# A nanobody against a Bacteroides terminase small subunit

## The starting interface

The starting design was a 126-residue nanobody that lay across a largely helical face of a Bacteroides terminase small subunit, possibly a single domain of that protein. All structures and binding outcomes here were predicted by a model, and none was measured.

Target sequence: MAKLSVKQENFCNYYLECGNASEAYRRAYSCSNMKDESINRKAVELLNNGNIATRVRELQEEQKKQI

Starting nanobody: QVQLVESGGGLVQAGGSLRLSCAVSGRIDSLFLVGWFRQAPGKEREFVATILWSDDFALYADSVKGRFTISRDTAKNMVFLQMNSLKIEDTALYYCAVLRLGTGRSYEGVEAYDYWGQGTQVTVSS

Backbone model:
């Protein structure tokens, strides 16, 4: 429904896989020379984006149905 | 819906330590932050630290970095603020608060948080 970029969609899927927003960000965005604190801030900002939060919640609900 | 109860405040000498607790109850999904804010007499409520509930990474105000540590215990539905090397300027009423992610509002802003506790007083003496 909401149109996410490829990197945004990858971030959502990685977050569902590992449960760690900063690690999901590192996998999706290639973070050469970024401080950990900066990565943490960017990861929270992504999760706080309305389209991204909606997508993560959708994926979590889909995961529950497969159990 | 969500209820927050702070505890652990008190009187402490400068250089000392305190550990604050925040009990979180009620219904929230997994996509939220729990933050600590503080308000000194005559000042506006200011951001201290926040932690993402689903994992354990944290973000801090510059004024507390290296001295305060936020943590959470998901099994007990608790968030903690370990405050070391306390200074007189840390004297304030400390609040915990919950932000449900997805609004785009800054996690440092009071207006972004939907639920608040009543606060616990921390007083640092010389």

Residues are numbered sequentially along each chain, without an antibody numbering scheme.

In CDR1, L31 nestled among target Y15, L47, A53, V56 and R57, while D29 formed a salt bridge with target R57 and S30 hydrogen-bonded to target Q60. In CDR2, F57 and L59 covered target N40 and V44. In CDR3, L101 lay against target L47 and N48, and the backbone from G102 to R105 hydrogen-bonded to that asparagine.

A script chose the substitutions. Each candidate was built on and compared with the template, the best design up to that point, beginning with this one.

## The loops along target N40 to N48

The first candidate, F57Y/L59R in CDR2, appeared to compromise predicted binding severely. Y57 kept contact with target N40 and V44 but traded A21 for R41. The new arginine only grazed target R41 and E45, where leucine had covered N40, R41 and V44. The pose shifted, and binder L52 left target L47. A positive charge beside target R41 was plausibly a poor replacement for a nonpolar cover.

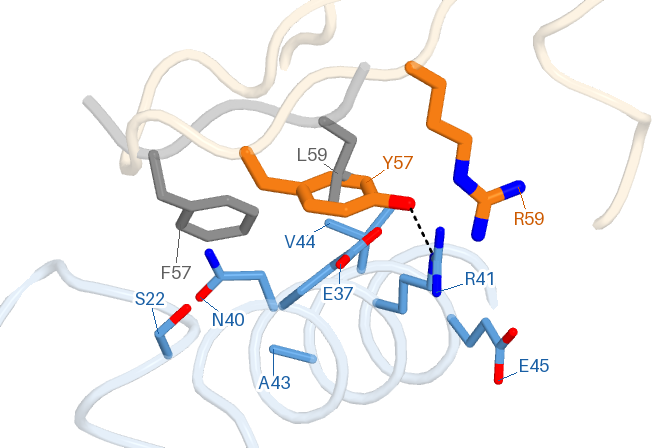
F57Y/L59R near target N40, R41 and V44, with old side chains in gray, new ones in orange and target residues in blue. Here and below, any dashes link polar atoms that lie close in one sampled model; some don't hold up in repeat predictions, and the text doesn't count them.

L31I/L101Y, in CDR1 and CDR3, was flagged for a large predicted affinity loss. The model could not place this candidate reliably. Both leucines had touched target L47, and the earlier branching of isoleucine or the bulk of tyrosine may have spoiled that fit.

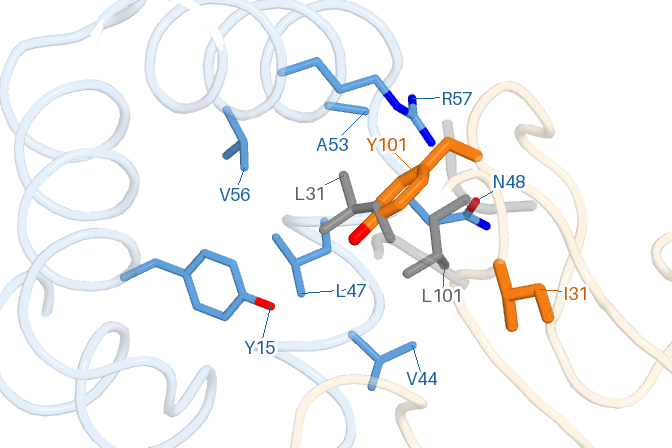
L31I/L101Y laid onto the template's pose, near target Y15, L47, N48 and R57.

For modelled binding, F57T/R105G, in CDR2 and CDR3, was beneficial, and it became the template. T57 touched only target N40, giving up the ring's contacts with A21 and V44. G105 kept the backbone hydrogen bond to target N48, which evidently needed no arginine side chain. A small polar residue may have suited the surface by N40, but the contacts did not explain the gain or show which substitution earned it.

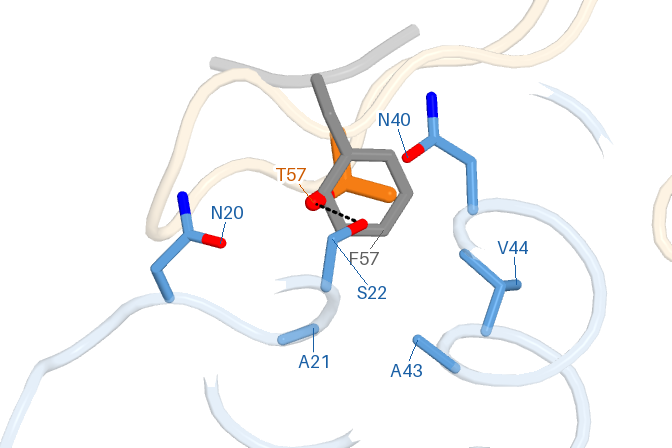
F57T beside target A21, S22, N40 and V44.

## Around target R57

Per the predictions, R100L/L101M in CDR3 weakened binding greatly. L100 removed a positive charge near target R57 but found no lasting contact. M101 merely brushed that arginine, losing leucine's backbone bond to it and the packing against target L47 and N48. Binder F32 took over that patch, while D29 and S30 lost their polar bonds. Relieving a likely repulsion apparently could not offset this rearrangement.

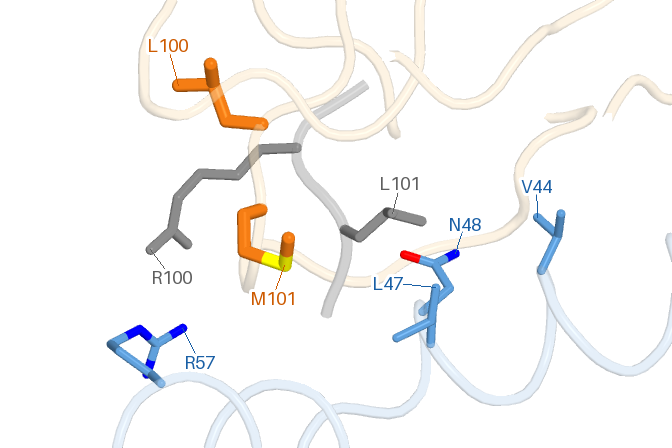
R100L/L101M near target L47, N48 and R57.

S30Y/R100D, in CDR1 and CDR3, was flagged for a steep fall in computed affinity. Y30 exchanged serine's hydrogen bond to target Q60 for packing against Y15 and Q60. D100 might have attracted target R57, yet made no stable contact. The lost bond may have mattered, although these local changes hardly explained so large a drop.

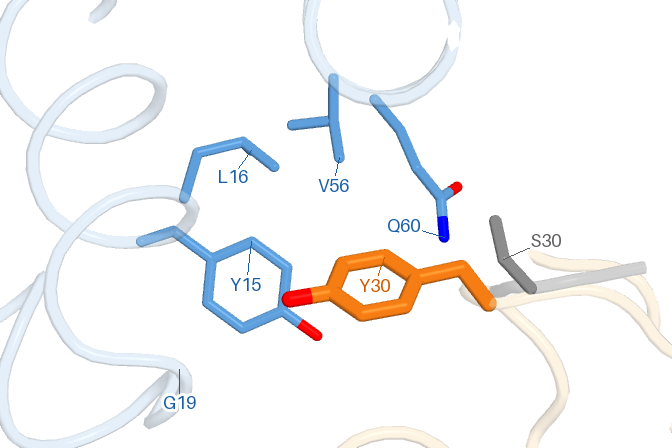
S30Y beside target Y15, V56 and Q60.

## Target V44 and L47

For predicted binding, L33D/L59W, in CDR1 and CDR2, was very harmful. No dependable pose emerged. Both leucines had rested on target V44, so the likely problems were a carboxylate facing a nonpolar side chain and an indole too large for leucine's place.

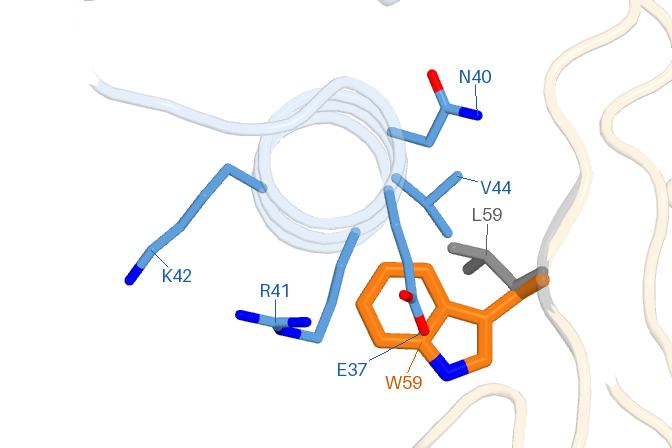
L59W laid onto the template's pose, near target N40, R41 and V44.

L31I/R100P, in CDR1 and CDR3, appeared to reduce modelled binding sharply. Neither new residue held on to the target, so the packing of L31 around target Y15, A53, V56 and R57 vanished. Binder D29 and S30 lost their bonds, and F32 replaced L101 against target L47. Isoleucine's shape or proline's rigid backbone could each have unsettled the loops.

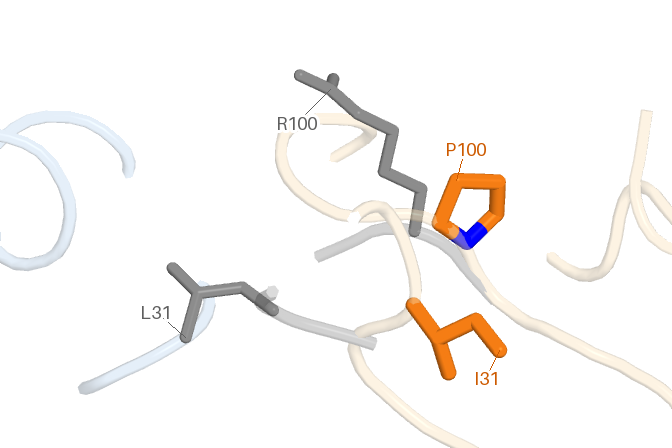
L31I/R100P, with the earlier binder laid onto the new pose and no target residue close enough to draw.

L52R/L59E in CDR2 was flagged for a major predicted affinity loss. The model found no trustworthy placement. Binder L52 had touched target L47, and L59 had covered target N40, R41 and V44. Glutamate could in principle have paired with R41, but burying charges against nonpolar side chains probably cost too much.

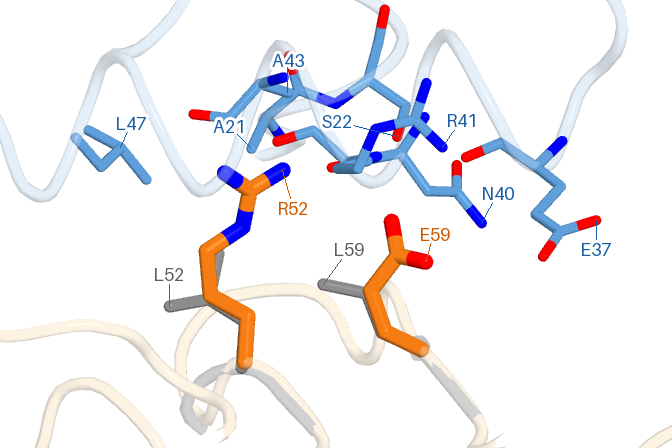
L52R/L59E laid onto the template's pose, near target N40, R41 and L47.

## The target's G19 loop and Y15

For computed binding, D55G/D56P in CDR2 was favorable, and it became the template, retaining T57 and G105. G55 only skimmed target G19, surrendering aspartate's contact with N20 and its hydrogen bond to the A21 backbone. P56 settled against target N20, whereas D56 had made no lasting contact, and binder T57 gained a hydrogen bond to the target S22 backbone. Flexible glycine beside rigid proline may have shaped a better turn, though shedding two negative charges could also have helped.

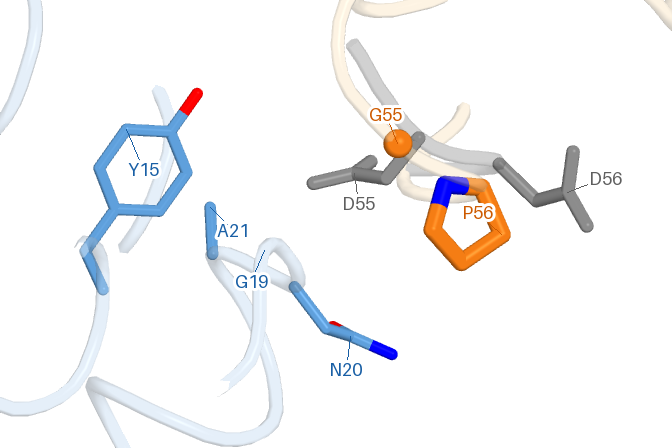
D55G/D56P beside target G19, N20 and A21.

According to the model, D29Y/L31M in CDR1 was roughly neutral for binding, so the template stayed. Y29 lost the salt bridge with target R57 and found no substitute. M31 preserved leucine's contacts with target L47, A53, V56 and R57, while binder S54 took up packing against Y15. Flexible methionine seemed able to fill leucine's site, and the salt bridge looked dispensable in this pairing.

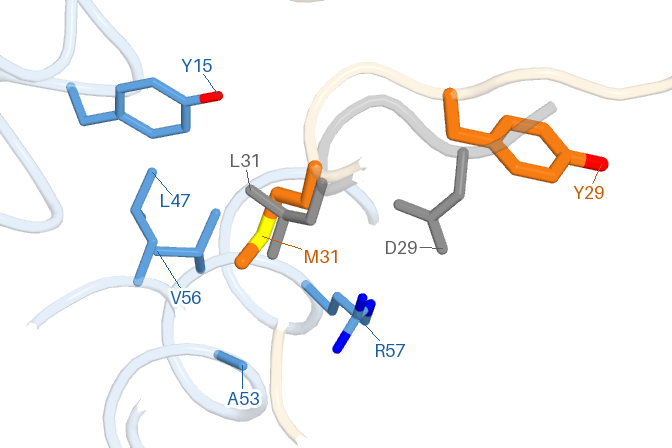
D29Y/L31M near target Y15, L47, V56 and R57.

## CDR3 at target N48, and the flanking contacts

L59H/L101S, in CDR2 and CDR3, was flagged for a large drop in modelled affinity. Its position on the target was left uncertain. Histidine put a polar ring where leucine had covered target V44, and serine was probably too short and polar to replace leucine against target L47.

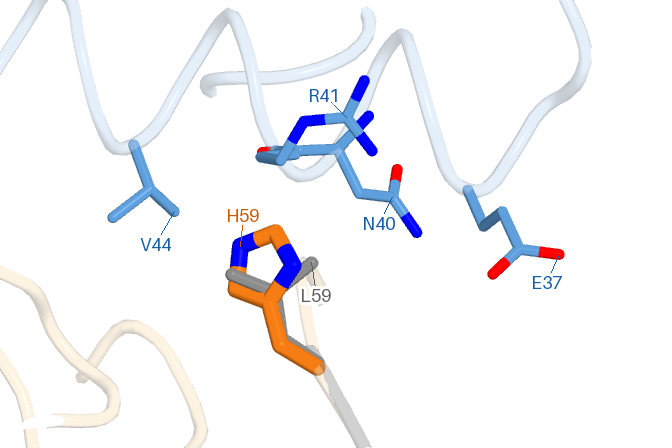
L59H laid onto the template's pose, near target N40, R41 and V44.

For predicted binding, G104N/Y107L in CDR3 was harmful, though more moderately. N104 lost glycine's backbone hydrogen bonds to target N48, and L107 touched target V44 and E45 where tyrosine had met R41. The pose shifted, bringing binder F32 onto the target and costing D29 and S30 their bonds. Glycine may have allowed a close backbone approach that asparagine hindered.

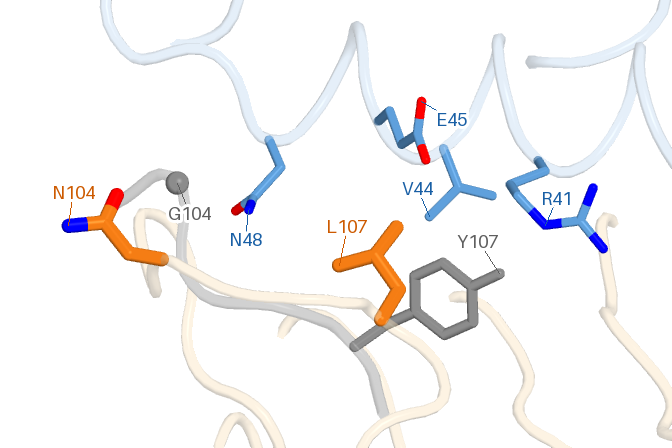
G104N/Y107L near target R41, V44, E45 and N48.

Per the model, L59S/G102N, in CDR2 and CDR3, badly compromised binding. No credible pose was obtained. Serine presumably left target V44 poorly covered, while asparagine added a side chain where glycine's backbone had bonded to target N48.

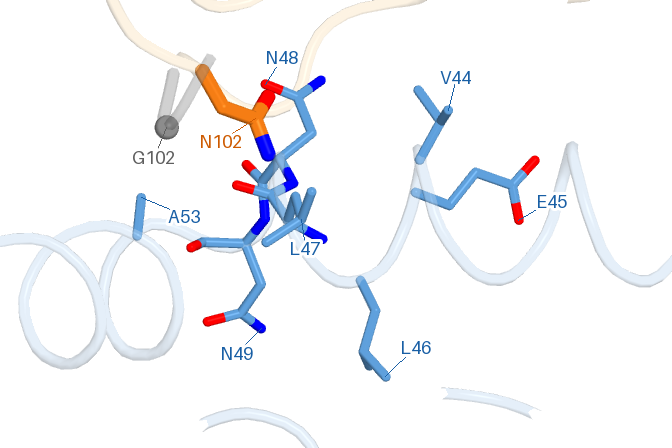
G102N laid onto the template's pose, near target L47, N48 and N49.

P56V/L101F, in CDR2 and CDR3, was flagged for a heavy loss of predicted affinity. Valine scarcely reached target N20, which proline had lain against. F101 touched target A53, giving up leucine's packing with L47 and N48 and its backbone bond to R57. Binder T103 also lost its bond to target N48. Together with the other replacements at 101, this suggested a need for leucine's particular shape.

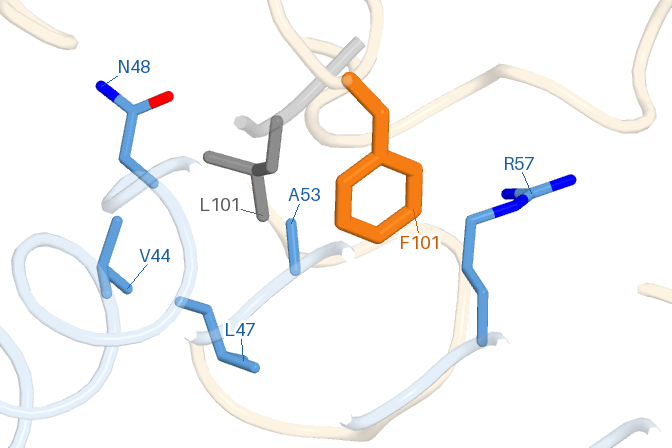
L101F near target L47, N48, A53 and R57.

For modelled binding, T57I/R100K, in CDR2 and CDR3, was plainly unfavorable. K100 reproduced arginine's contact with target R57, like charge included. I57 touched more of the target, spanning A21, S22, N40 and V44, but lacked the hydroxyl that threonine offered, and the hydrogen bonds to S22 disappeared. Binder A58 lost its backbone bond to target N40, and Y107 left target R41. Extra nonpolar contact seemed a poor trade for these interactions.

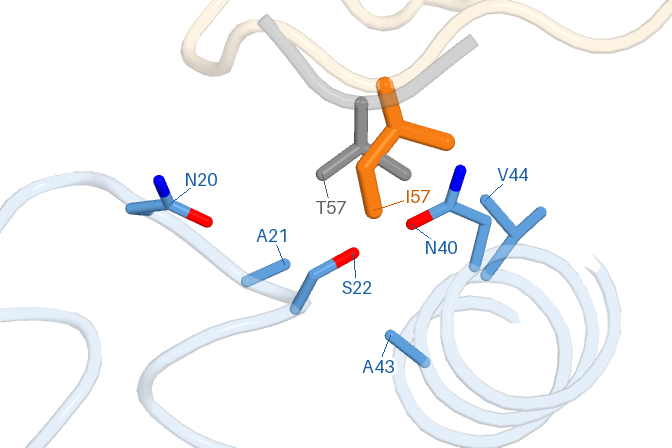
T57I beside target A21, S22, N40 and V44.

L31I/G105R, in CDR1 and CDR3, appeared to weaken predicted binding greatly. The restored R105 kept the backbone bond to target N48, but I31 again made no stable contact. Binder D29 and S30 lost their bonds as F32 moved onto target V44, L47 and N48. Since R105 had coexisted with a seated CDR1 at the start, isoleucine, which branches next to the backbone, was the likelier cause.

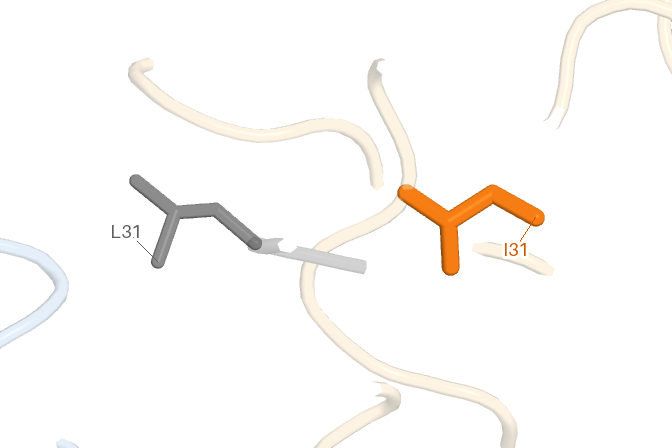
L31I, with the earlier binder laid onto the new pose and no target residue close enough to draw.

L59V/G102N, in CDR2 and CDR3, was flagged for a large computed affinity loss. V59 touched the same target residues as leucine. N102 exchanged glycine's backbone bond to target N48 for packing against it and a bond to the target L47 backbone. Binder Y107 moved from target R41 to V44, and Y60 gained a backbone bond to R41. These contacts did not explain the drop, although shorter valine may have fitted less snugly.

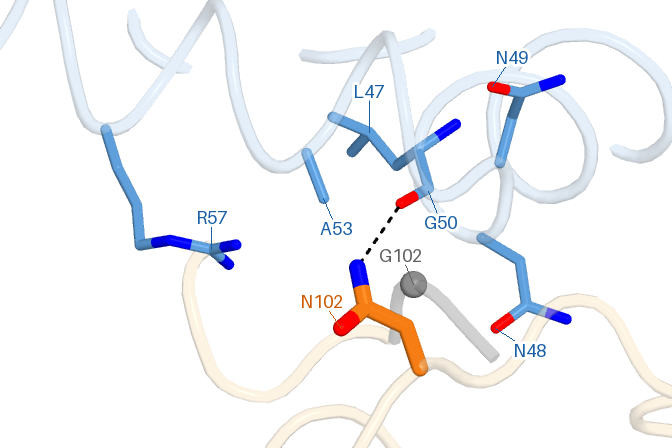
G102N near target L47, N48 and N49.

## The resulting interface

The best design carried D55G/D56P/F57T/R105G. It had a confidently modelled interface and was predicted to bind far better than the start.

Final nanobody: QVQLVESGGGLVQAGGSLRLSCAVSGRIDSLFLVGWFRQAPGKEREFVATILWSGPTALYADSVKGRFTISRDTAKNMVFLQMNSLKIEDTALYYCAVLRLGTGGSYEGVEAYDYWGQGTQVTVSS

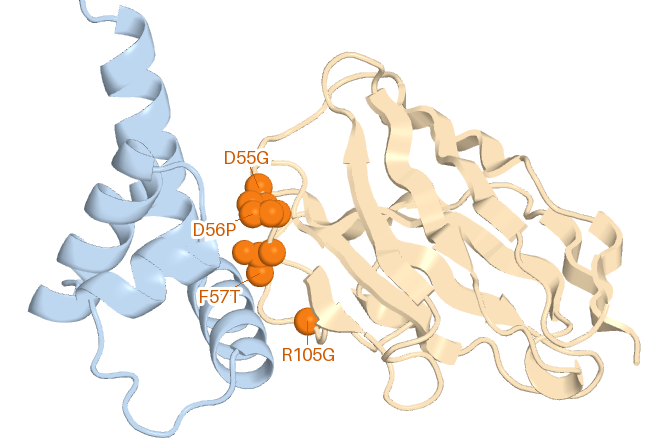
The final complex, with the target in pale blue, the binder in pale orange and side chains that differ from the start as orange spheres.

## What the target wants from a binder

The predictions favored leucines at binder positions 31, 59 and 101, covering the target surface around V44, L47, A53 and V56. Methionine was tolerated at 31, whereas every candidate with isoleucine there, or with any replacement at 59 or 101, fared far worse. The supporting L33 and L52 were best left nonpolar.

At target N48, the predictions favored backbone hydrogen bonds from CDR3, with glycine at 102 and 104 and no need for a side chain at 105. At target N20 and S22, they favored a glycine-proline turn at 55 and 56, followed by a small hydrogen-bonding threonine. Binder S30 and R100 were worth keeping, despite the latter's like charge near target R57, while the D29 salt bridge seemed negotiable.

The modelling argued against putting charged, polar or aromatic side chains in the leucine positions, and against trading hydrogen bonds for bulk. Because substitutions always came in pairs, each single-position preference remains an inference.